A nanobody against MJ0754, mutation by mutation

The nanobody covers a patch of helices and an adjoining loop on MJ0754, an uncharacterized protein from Methanocaldococcus jannaschii. The helices mix hydrophobic side chains with acids and lysines, while the loop offers backbone groups for hydrogen bonding. All structures here are predicted, and every outcome is computed from them rather than measured.

Target sequence: MLEYISSLPKQPISEEEKEGLIEMREEEKLARDVYLTLYNKWKLQIFKNIAESEQTHMDAVKYLLEKYNIPDPVKNDSIGVFSNPKFEELYKKLVEKGDKSEVDALKVGATIEDLDIADLEKWINKTDNEDIKFVYENLMKGSRNHMRAFVRMLNNYGSNYTPQYISKEEYEEIISSSTERGMNR

Starting nanobody: QLQLQESGPGLVKPSETLSLTCTVSGGSLSDYDANWGWIRQPPGKGLEWIGHIGYTGRTDYNPSLENRVTISVDTSKNQFSLKLSSVTAADTAVYYCARLGLFDPEIEHRGQGTLVTVSS

A model of the two together, with the target as the first chain:
Amino acid sequence: MLEYISSLPKQPISEEEKEGLIEMREEEKLARDVYLTLYNKWKLQIFKNIAESEQTHMDAVKYLLEKYNIPDPVKNDSIGVFSNPKFEELYKKLVEKGDKSEVDALKVGATIEDLDIADLEKWINKTDNEDIKFVYENLMKGSRNHMRAFVRMLNNYGSNYTPQYISKEEYEEIISSSTERGMNR
Amino acid sequence: QLQLQESGPGLVKPSETLSLTCTVSGGSLSDYDANWGWIRQPPGKGLEWIGHIGYTGRTDYNPSLENRVTISVDTSKNQFSLKLSSVTAADTAVYYCARLGLFDPEIEHRGQGTLVTVSS
Repeated sequence: MLEYISSLPKQPISEEEKEGLIEMREEEKLARDVYLTLYNKWKLQIFKNIAESEQTHMDAVKYLLEKYNIPDPVKNDSIGVFSNPKFEELYKKLVEKGDKSEVDALKVGATIEDLDIADLEKWINKTDNEDIKFVYENLMKGSRNHMRAFVRMLNNYGSNYTPQYISKEEYEEIISSSTERGMNR
Repeated sequence: QLQLQESGPGLVKPSETLSLTCTVSGGSLSDYDANWGWIRQPPGKGLEWIGHIGYTGRTDYNPSLENRVTISVDTSKNQFSLKLSSVTAADTAVYYCARLGLFDPEIEHRGQGTLVTVSS
């Protein structure tokens, strides 16, 4: 992924596009940190595997921050530490919910991927830069795969997930299709 | 400190549209972790969830009301609103705006409520 990103042109970047990269850097960290926390509690392998994928997503966004000379909002990589207080608060609420049961933890996972897809769609529509679009599209592909995994696991527990951020139509399309391949994780 | 304040007419004629606004202070409608919603309590009955709108603008409505309900947001005023069309006497209730939790329509914070009477 990073090798291919480096081959793409460095295009002019707007303040809005910078805002998107800064937000997505910490939103991917939110996902990793919640999944590591829930893995420590429940020991479900899905959380460890997806947390590793989120680290890869974080690294891709970090590469773009460096390429565009944007200060990295992640000053402290420790679990639960964020520069944006909205993500710090969301981390606390999500781990509190996910601490209640394995089903709740899996619902928290689906919720994070739901939010990630919605936010990536927003930011993709606000950029013409090839490298940024490529990274966001790959992150969104990964998030769709993560959502499929969480929903499949929920179904195995006799439970389900209802989308909160993306439309019902988009959600149904995602869960009815197979795992996507390519440069995602 | 989060504050929610309902505003709008207290009397609505049958067949007209009930319209209410909630002004939010001490918090942001753009919070990732909340849904902003409307709940009502008809005289002598329990609370009934009407619907909510989330961070992305996604709306979810009570199926029994969904063809008459519109919830919308004005981020520039930090307000969200309810429109309930074709009202009848059955729509007489105390209407509350609320901050709802992510997973269930669990009330995290609500306004003081406003009585709306549907009468000729």

Numbering runs sequentially along each chain, without an antibody scheme. At the start, the binder's Y32 in CDR1 lies against target K86, F87, L90 and L115. In CDR2, Y55 hydrogen-bonds to target D119 and K122, while T56 and R58 meet the target loop from P163 to I166. In CDR3, F103 rests on target L94, K97, V108 and T111. Each mutant is made from and compared with the reference, the best design so far, and mutations always name binder residues.

Mutant 1. L102->N gives a predicted loss. The CDR3 leucine hydrogen-bonds to target Q164 through its backbone, which asparagine could in principle also do. The mutant cannot be placed reliably on the target, however, so contacts cannot explain the result.

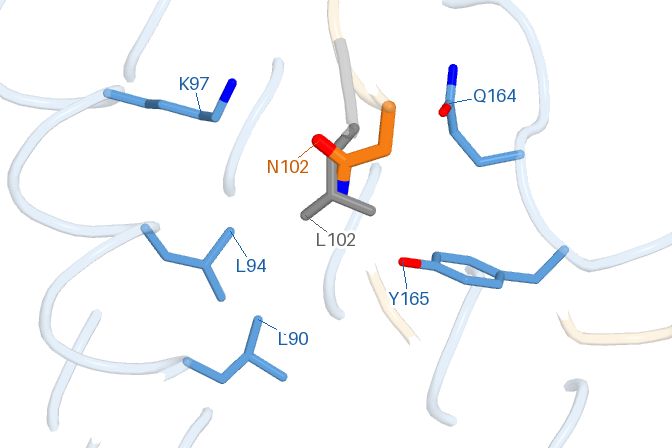
L102->N, with the old side chain in gray, the new one in orange, and target residues including L94, Q164 and Y165 in blue. Only one of the repeated predictions is pictured each time, with dashes for its possible hydrogen bonds; the discussion ignores those that don't recur across predictions.

Mutant 2. S30->D/D33->F/L102->D/E108->Y scores far below the reference. Binder D33 and E108 both form salt bridges with target K93, and aromatic rings cannot supply that charge. This may contribute, but the mutant's binding geometry is uncertain and no mutation can be singled out.

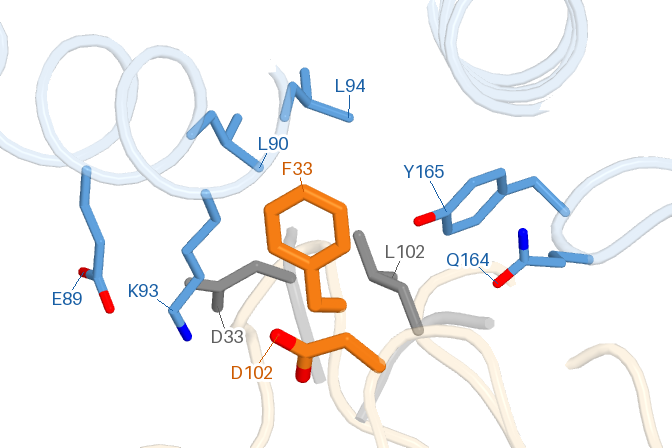
D33->F and L102->D, with target E89, L90, K93 and Q164.

Mutant 3. With S28->R/D33->W/T56->F/E108->D, computed binding goes down. W33 spreads over target K86, E89, L90 and K93, and F56 reaches target L115, A118 and D119, while R28 finds no lasting partner. The added packing apparently fails to repay the lost salt bridges to K93 and the threonine's hydrogen bond to the backbone of target Y165.

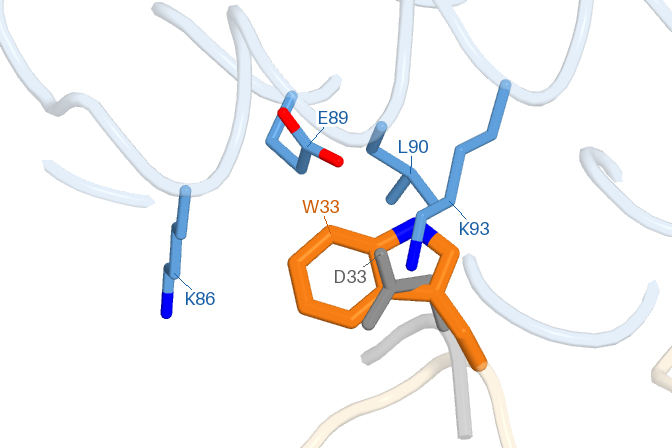
D33->W, with target K86, E89, L90 and K93.

Mutant 4. Y32->M/D33->L/R58->T/L102->S is predicted to destabilize the complex. Methionine lacks the tyrosine's hydrogen bond to target E23, L33 cannot pair with the charge of target K93, and T58 bonds to the target backbone at Y165 instead of P163 and I166. Binder Y55 also loses its hydrogen bonds, so the cost may be spread over several polar contacts.

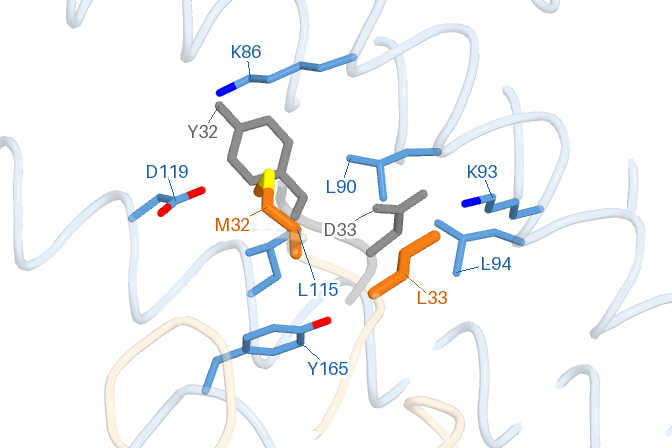
Y32->M and D33->L, with target K86, L90, K93 and L115.

Mutant 5. R58->H scores about level with the reference. Histidine can also donate hydrogen bonds, and it keeps those to the backbone of target P163 and I166, which probably explains the tolerance. Elsewhere, binder D60 gains a salt bridge to target K168 while binder F103 loses some packing. The starting design remains the reference.

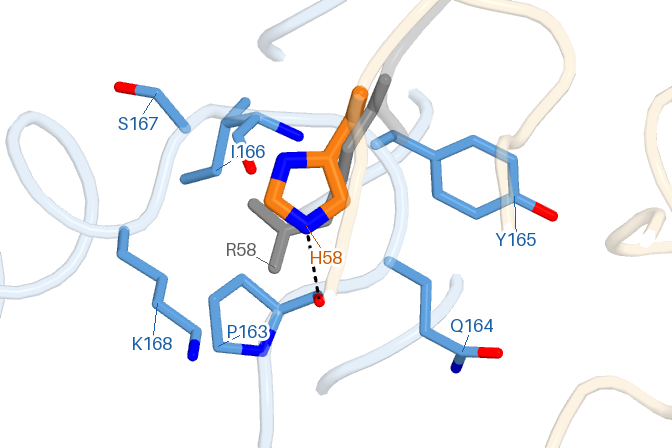
R58->H, with target residues P163 through K168.

Mutant 6. Predicted affinity falls with Y32->R/D33->I/Y55->F/R58->K. R32 forms salt bridges to target E23 and D119, but I33 gives up the one to target K93. F55 has no hydroxyl to offer target D119 and K122, and K58 keeps the backbone bond to target P163 but not I166. The net result cannot tell us what each mutation does alone.

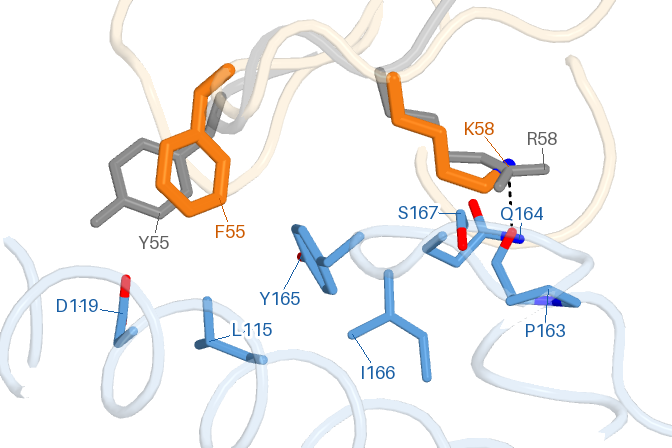
R58->K and Y55->F, with target L115, D119 and P163 through S167.

Mutant 7. Y32->R alone brings a predicted gain and becomes the reference. Where tyrosine donates or accepts a hydrogen bond at target E23, arginine forms salt bridges with target E23, E27 and D119, and still lies against F87, L90 and L115. A long chain with a positive tip seems to suit this hydrophobic patch beside an acidic cluster, despite nearby target K122. The loss in mutant 6 therefore probably comes from the accompanying mutations.

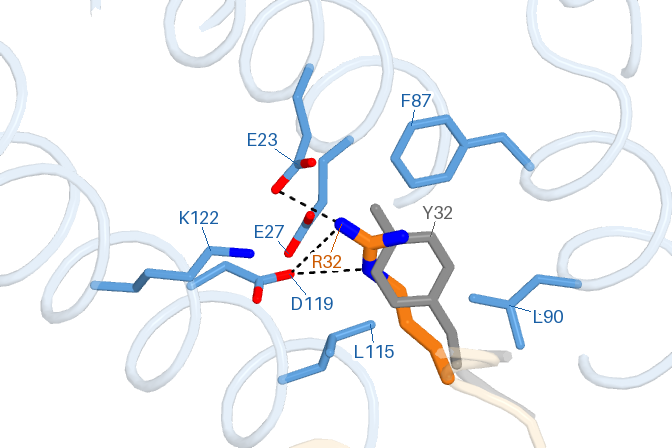
Y32->R, with target E23, E27, F87, L90, L115, D119 and K122.

Mutant 8. D33->Y scores below the new reference. The ring contacts target L90, K93 and L94 but gives up the aspartate's salt bridge. Binder D31 switches from target K86 to K93, and binder R58 loses its bond to target I166, suggesting that bulk here disturbs the wider interface.

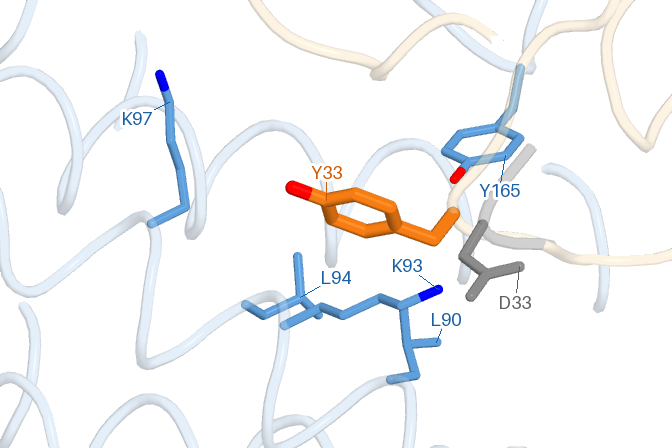
D33->Y, with target L90, K93 and L94.

Mutant 9. With S30->N/N35->Y/G101->D/P105->K, predicted affinity rises, and all four mutations are carried forward. None of the old residues holds a lasting contact. Now Y35 and K105 hydrogen-bond to target Q164, and D101 forms a salt bridge with target K93 as binder D33 loses its own. N30 remains unengaged. The new polar contacts plausibly help, but their shares cannot be separated.

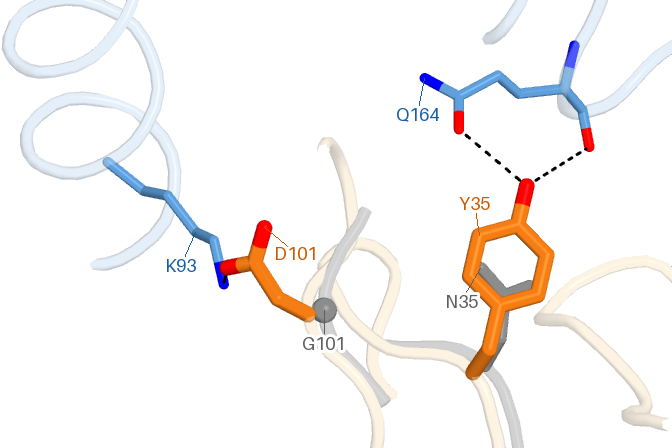
N35->Y and G101->D, with target K93 and Q164.

Mutant 10. D31->S/Y35->I/Y55->F/E108->D produces a large predicted loss. S31 drops a salt bridge to target K86, I35 cannot hydrogen-bond to target Q164, and F55 only grazes target D119 and Y165. D108 keeps its charge but, perhaps being too short, misses target K93, which binder D101 also releases. The combined loss of polar contacts is the likely cause.

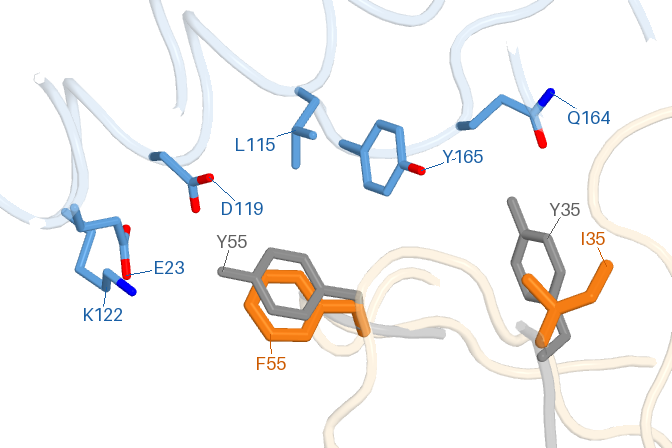
Y55->F and Y35->I, with target D119, K122, Q164 and Y165.

Mutant 11. D33->A is predicted to stabilize the complex and joins the reference. Alanine still touches target K93, though the backbone hydrogen bond to it disappears. At target K86, a backbone bond from binder N30 appears as binder D31's salt bridge goes. With binder D101 and E108 already pairing with K93, removing an aspartate that has no salt bridge may spare the cost of stripping water from its charge.

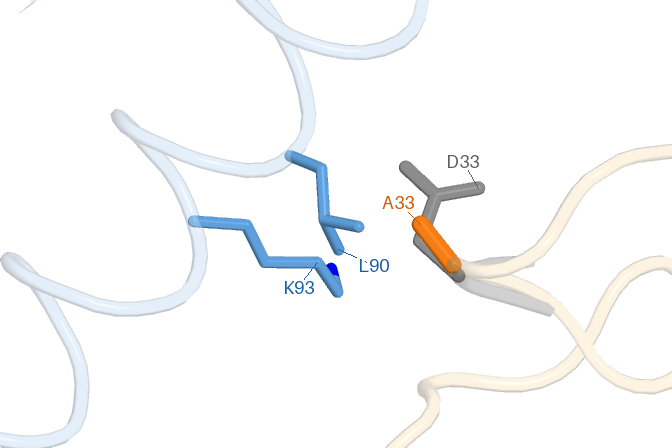
D33->A, with target L90 and K93.

Mutant 12. Computed binding goes down with R58->E. Arginine hydrogen-bonds to the backbone of target P163 and I166, whereas glutamate merely brushes Q164 and Y165. An acid might look attractive near target K168, but it cannot donate to backbone carbonyls, which seems to matter more.

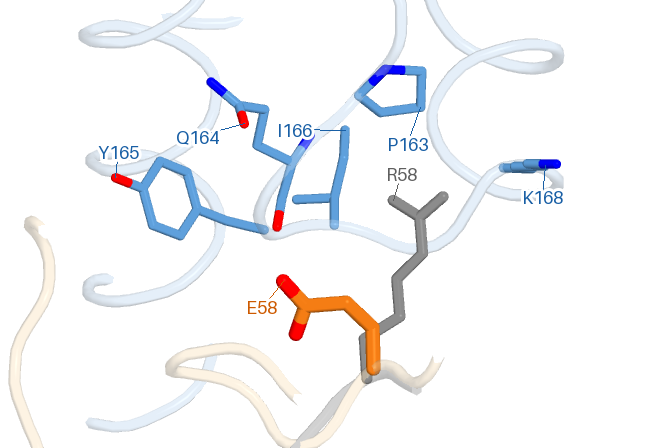
R58->E, with target P163 through I166 and K168.

Mutant 13. R58->W gives a predicted loss. Tryptophan leans on target P163 and Q164 without making the arginine's backbone bonds. Its ring carries a donor, but presumably cannot position it usefully here.

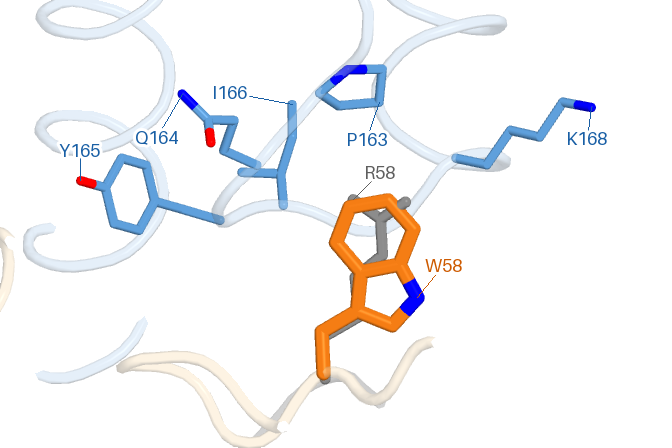
R58->W, with target P163 through I166 and K168.

Mutant 14. Predicted affinity falls sharply with A33->D/Y35->K/R58->K/K105->P. D33 regains a salt bridge to target K93, but this reverses the favorable change of mutant 11. P105 loses its bond to target Q164, K35 keeps only the bond to that residue's side chain, and K58 lets go of target I166. A looser hold on the loop probably adds to the cost.

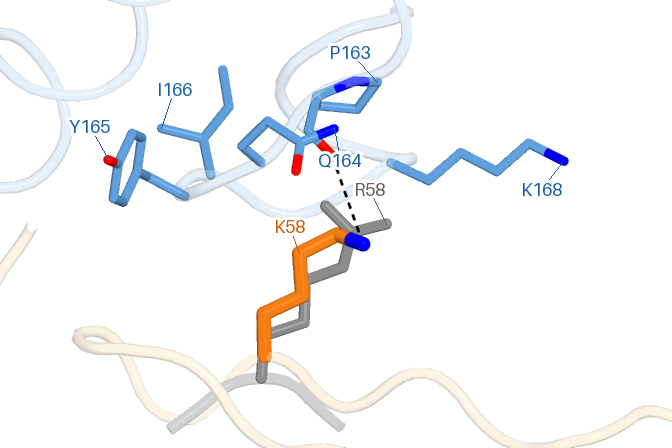
R58->K, with target P163, Q164, Y165 and I166.

Mutant 15. R32->V scores far below the reference. Valine retains contact with target L90 and the backbone bond to Y165, but loses the salt bridges to E23, E27 and D119 and the packing against F87 and L115. Binder Y55 also loses its bond to target K122. This single mutation supports the view that position 32 needs reach and benefits from positive charge.

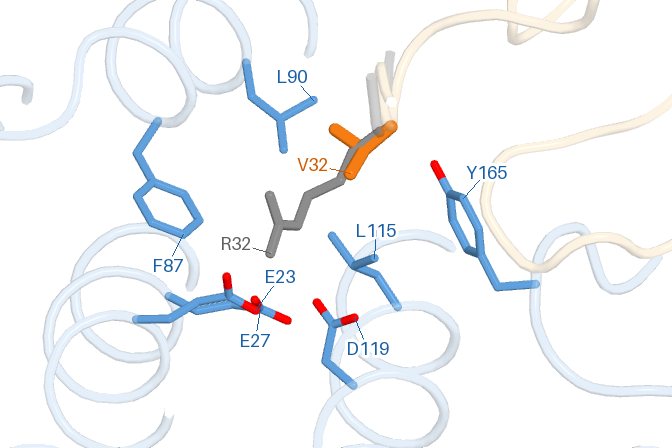
R32->V, with target E23, E27, F87, L90, L115 and D119.

Mutant 16. A33->I brings a slight predicted loss. Isoleucine adds contact with target E89 and L90, yet the hydrogen bonds from binder N30 to target K86 and from binder Y55 to target K122 disappear. As with tyrosine here, extra bulk may nudge other residues out of place.

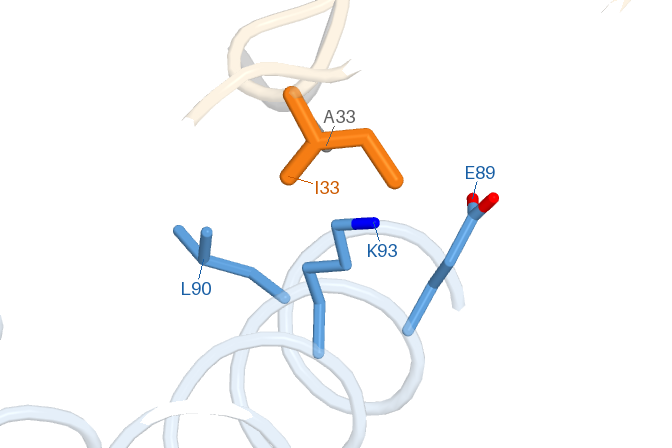
A33->I, with target E89, L90 and K93.

Mutant 17. N30->D leaves computed binding essentially unchanged and is not kept. Both residues bond to target K86 through the backbone, and the added charge finds no salt bridge, which may be why the swap matters little.

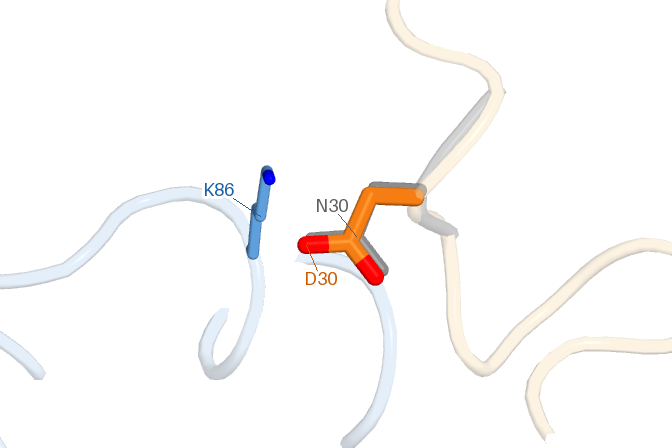
N30->D, with target K86.

Mutant 18. S28->F/N30->V/Y35->L/R58->K scores on a par with the reference, which stays as it is. F28, V30 and L35 make no persistent contacts, so hydrogen bonds to target K86 and Q164 are lost. K58 still bonds to target P163, and binder D31 regains its salt bridge to K86, perhaps compensating. The bonds made by Y35 thus appear dispensable, at least in this combination.

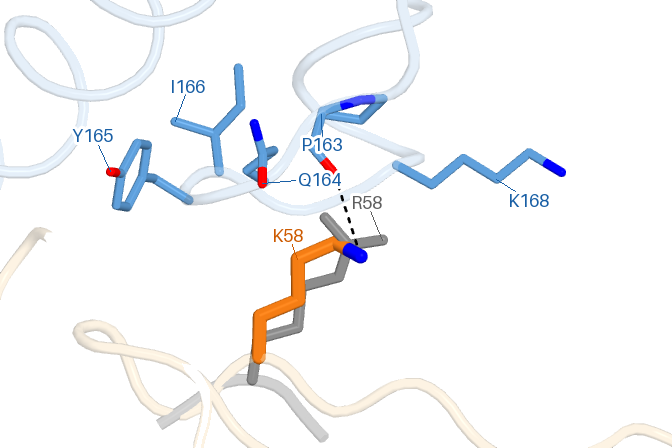
R58->K, with target P163 through I166 and K168.

Mutant 19. R58->K alone makes no appreciable difference to predicted affinity, and arginine is retained. Lysine preserves the bonds to the backbone of target P163 and I166. Together with histidine, it suggests that this site needs a well-placed donor more than arginine specifically.

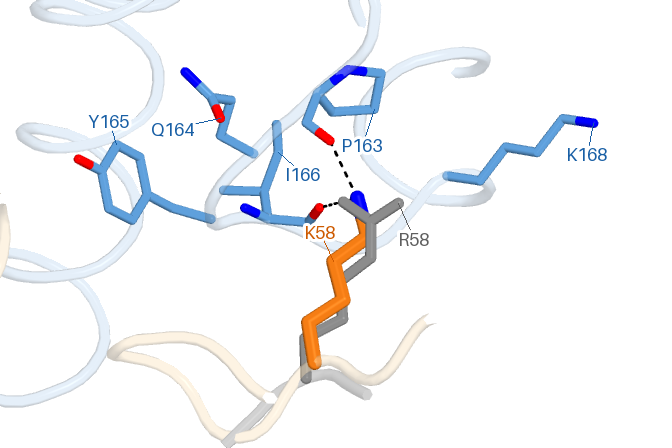
R58->K, with target P163, Q164, Y165, I166 and K168.

The best design overall is mutant 11, which carries S30->N/Y32->R/D33->A/N35->Y/G101->D/P105->K relative to the start. Its computed binding is far above that of the starting nanobody, and its interface is predicted with confidence.

Final nanobody: QLQLQESGPGLVKPSETLSLTCTVSGGSLNDRAAYWGWIRQPPGKGLEWIGHIGYTGRTDYNPSLENRVTISVDTSKNQFSLKLSSVTAADTAVYYCARLDLFDKEIEHRGQGTLVTVSS

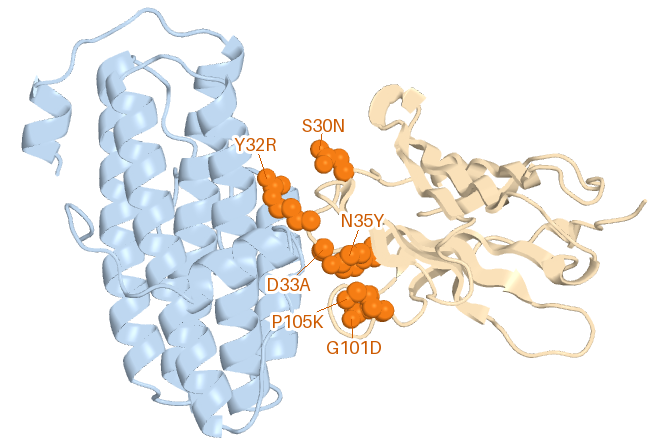
The whole final complex, with the target in pale blue, the binder in pale orange, and side chains that differ from the start as orange spheres.

What the predictions favor most clearly is arginine at binder position 32, long enough to cross target F87, L90 and L115 and charged to meet E23, E27 and D119. At binder position 33 they favor a small alanine, at least once the acids at 101 and 108 pair with target K93. Position 58 calls for a donor that reaches the backbone of target P163 and I166, with arginine, lysine and histidine scoring alike.

Other preferences are less certain. Every mutant that replaces binder Y55 or E108 scores lower, which argues for keeping the hydroxyl and the longer acid, but neither is changed alone. Binder Y35, D101 and K105 arrive together in a predicted gain, though Y35 seems replaceable. Leucine scores above asparagine at 102, and binder F103 supplies hydrophobic packing but is never varied. The predictions argue against a short side chain at 32, bulk at 33, glutamate or tryptophan at 58, and, more generally, trading well-placed polar contacts for extra hydrophobic surface.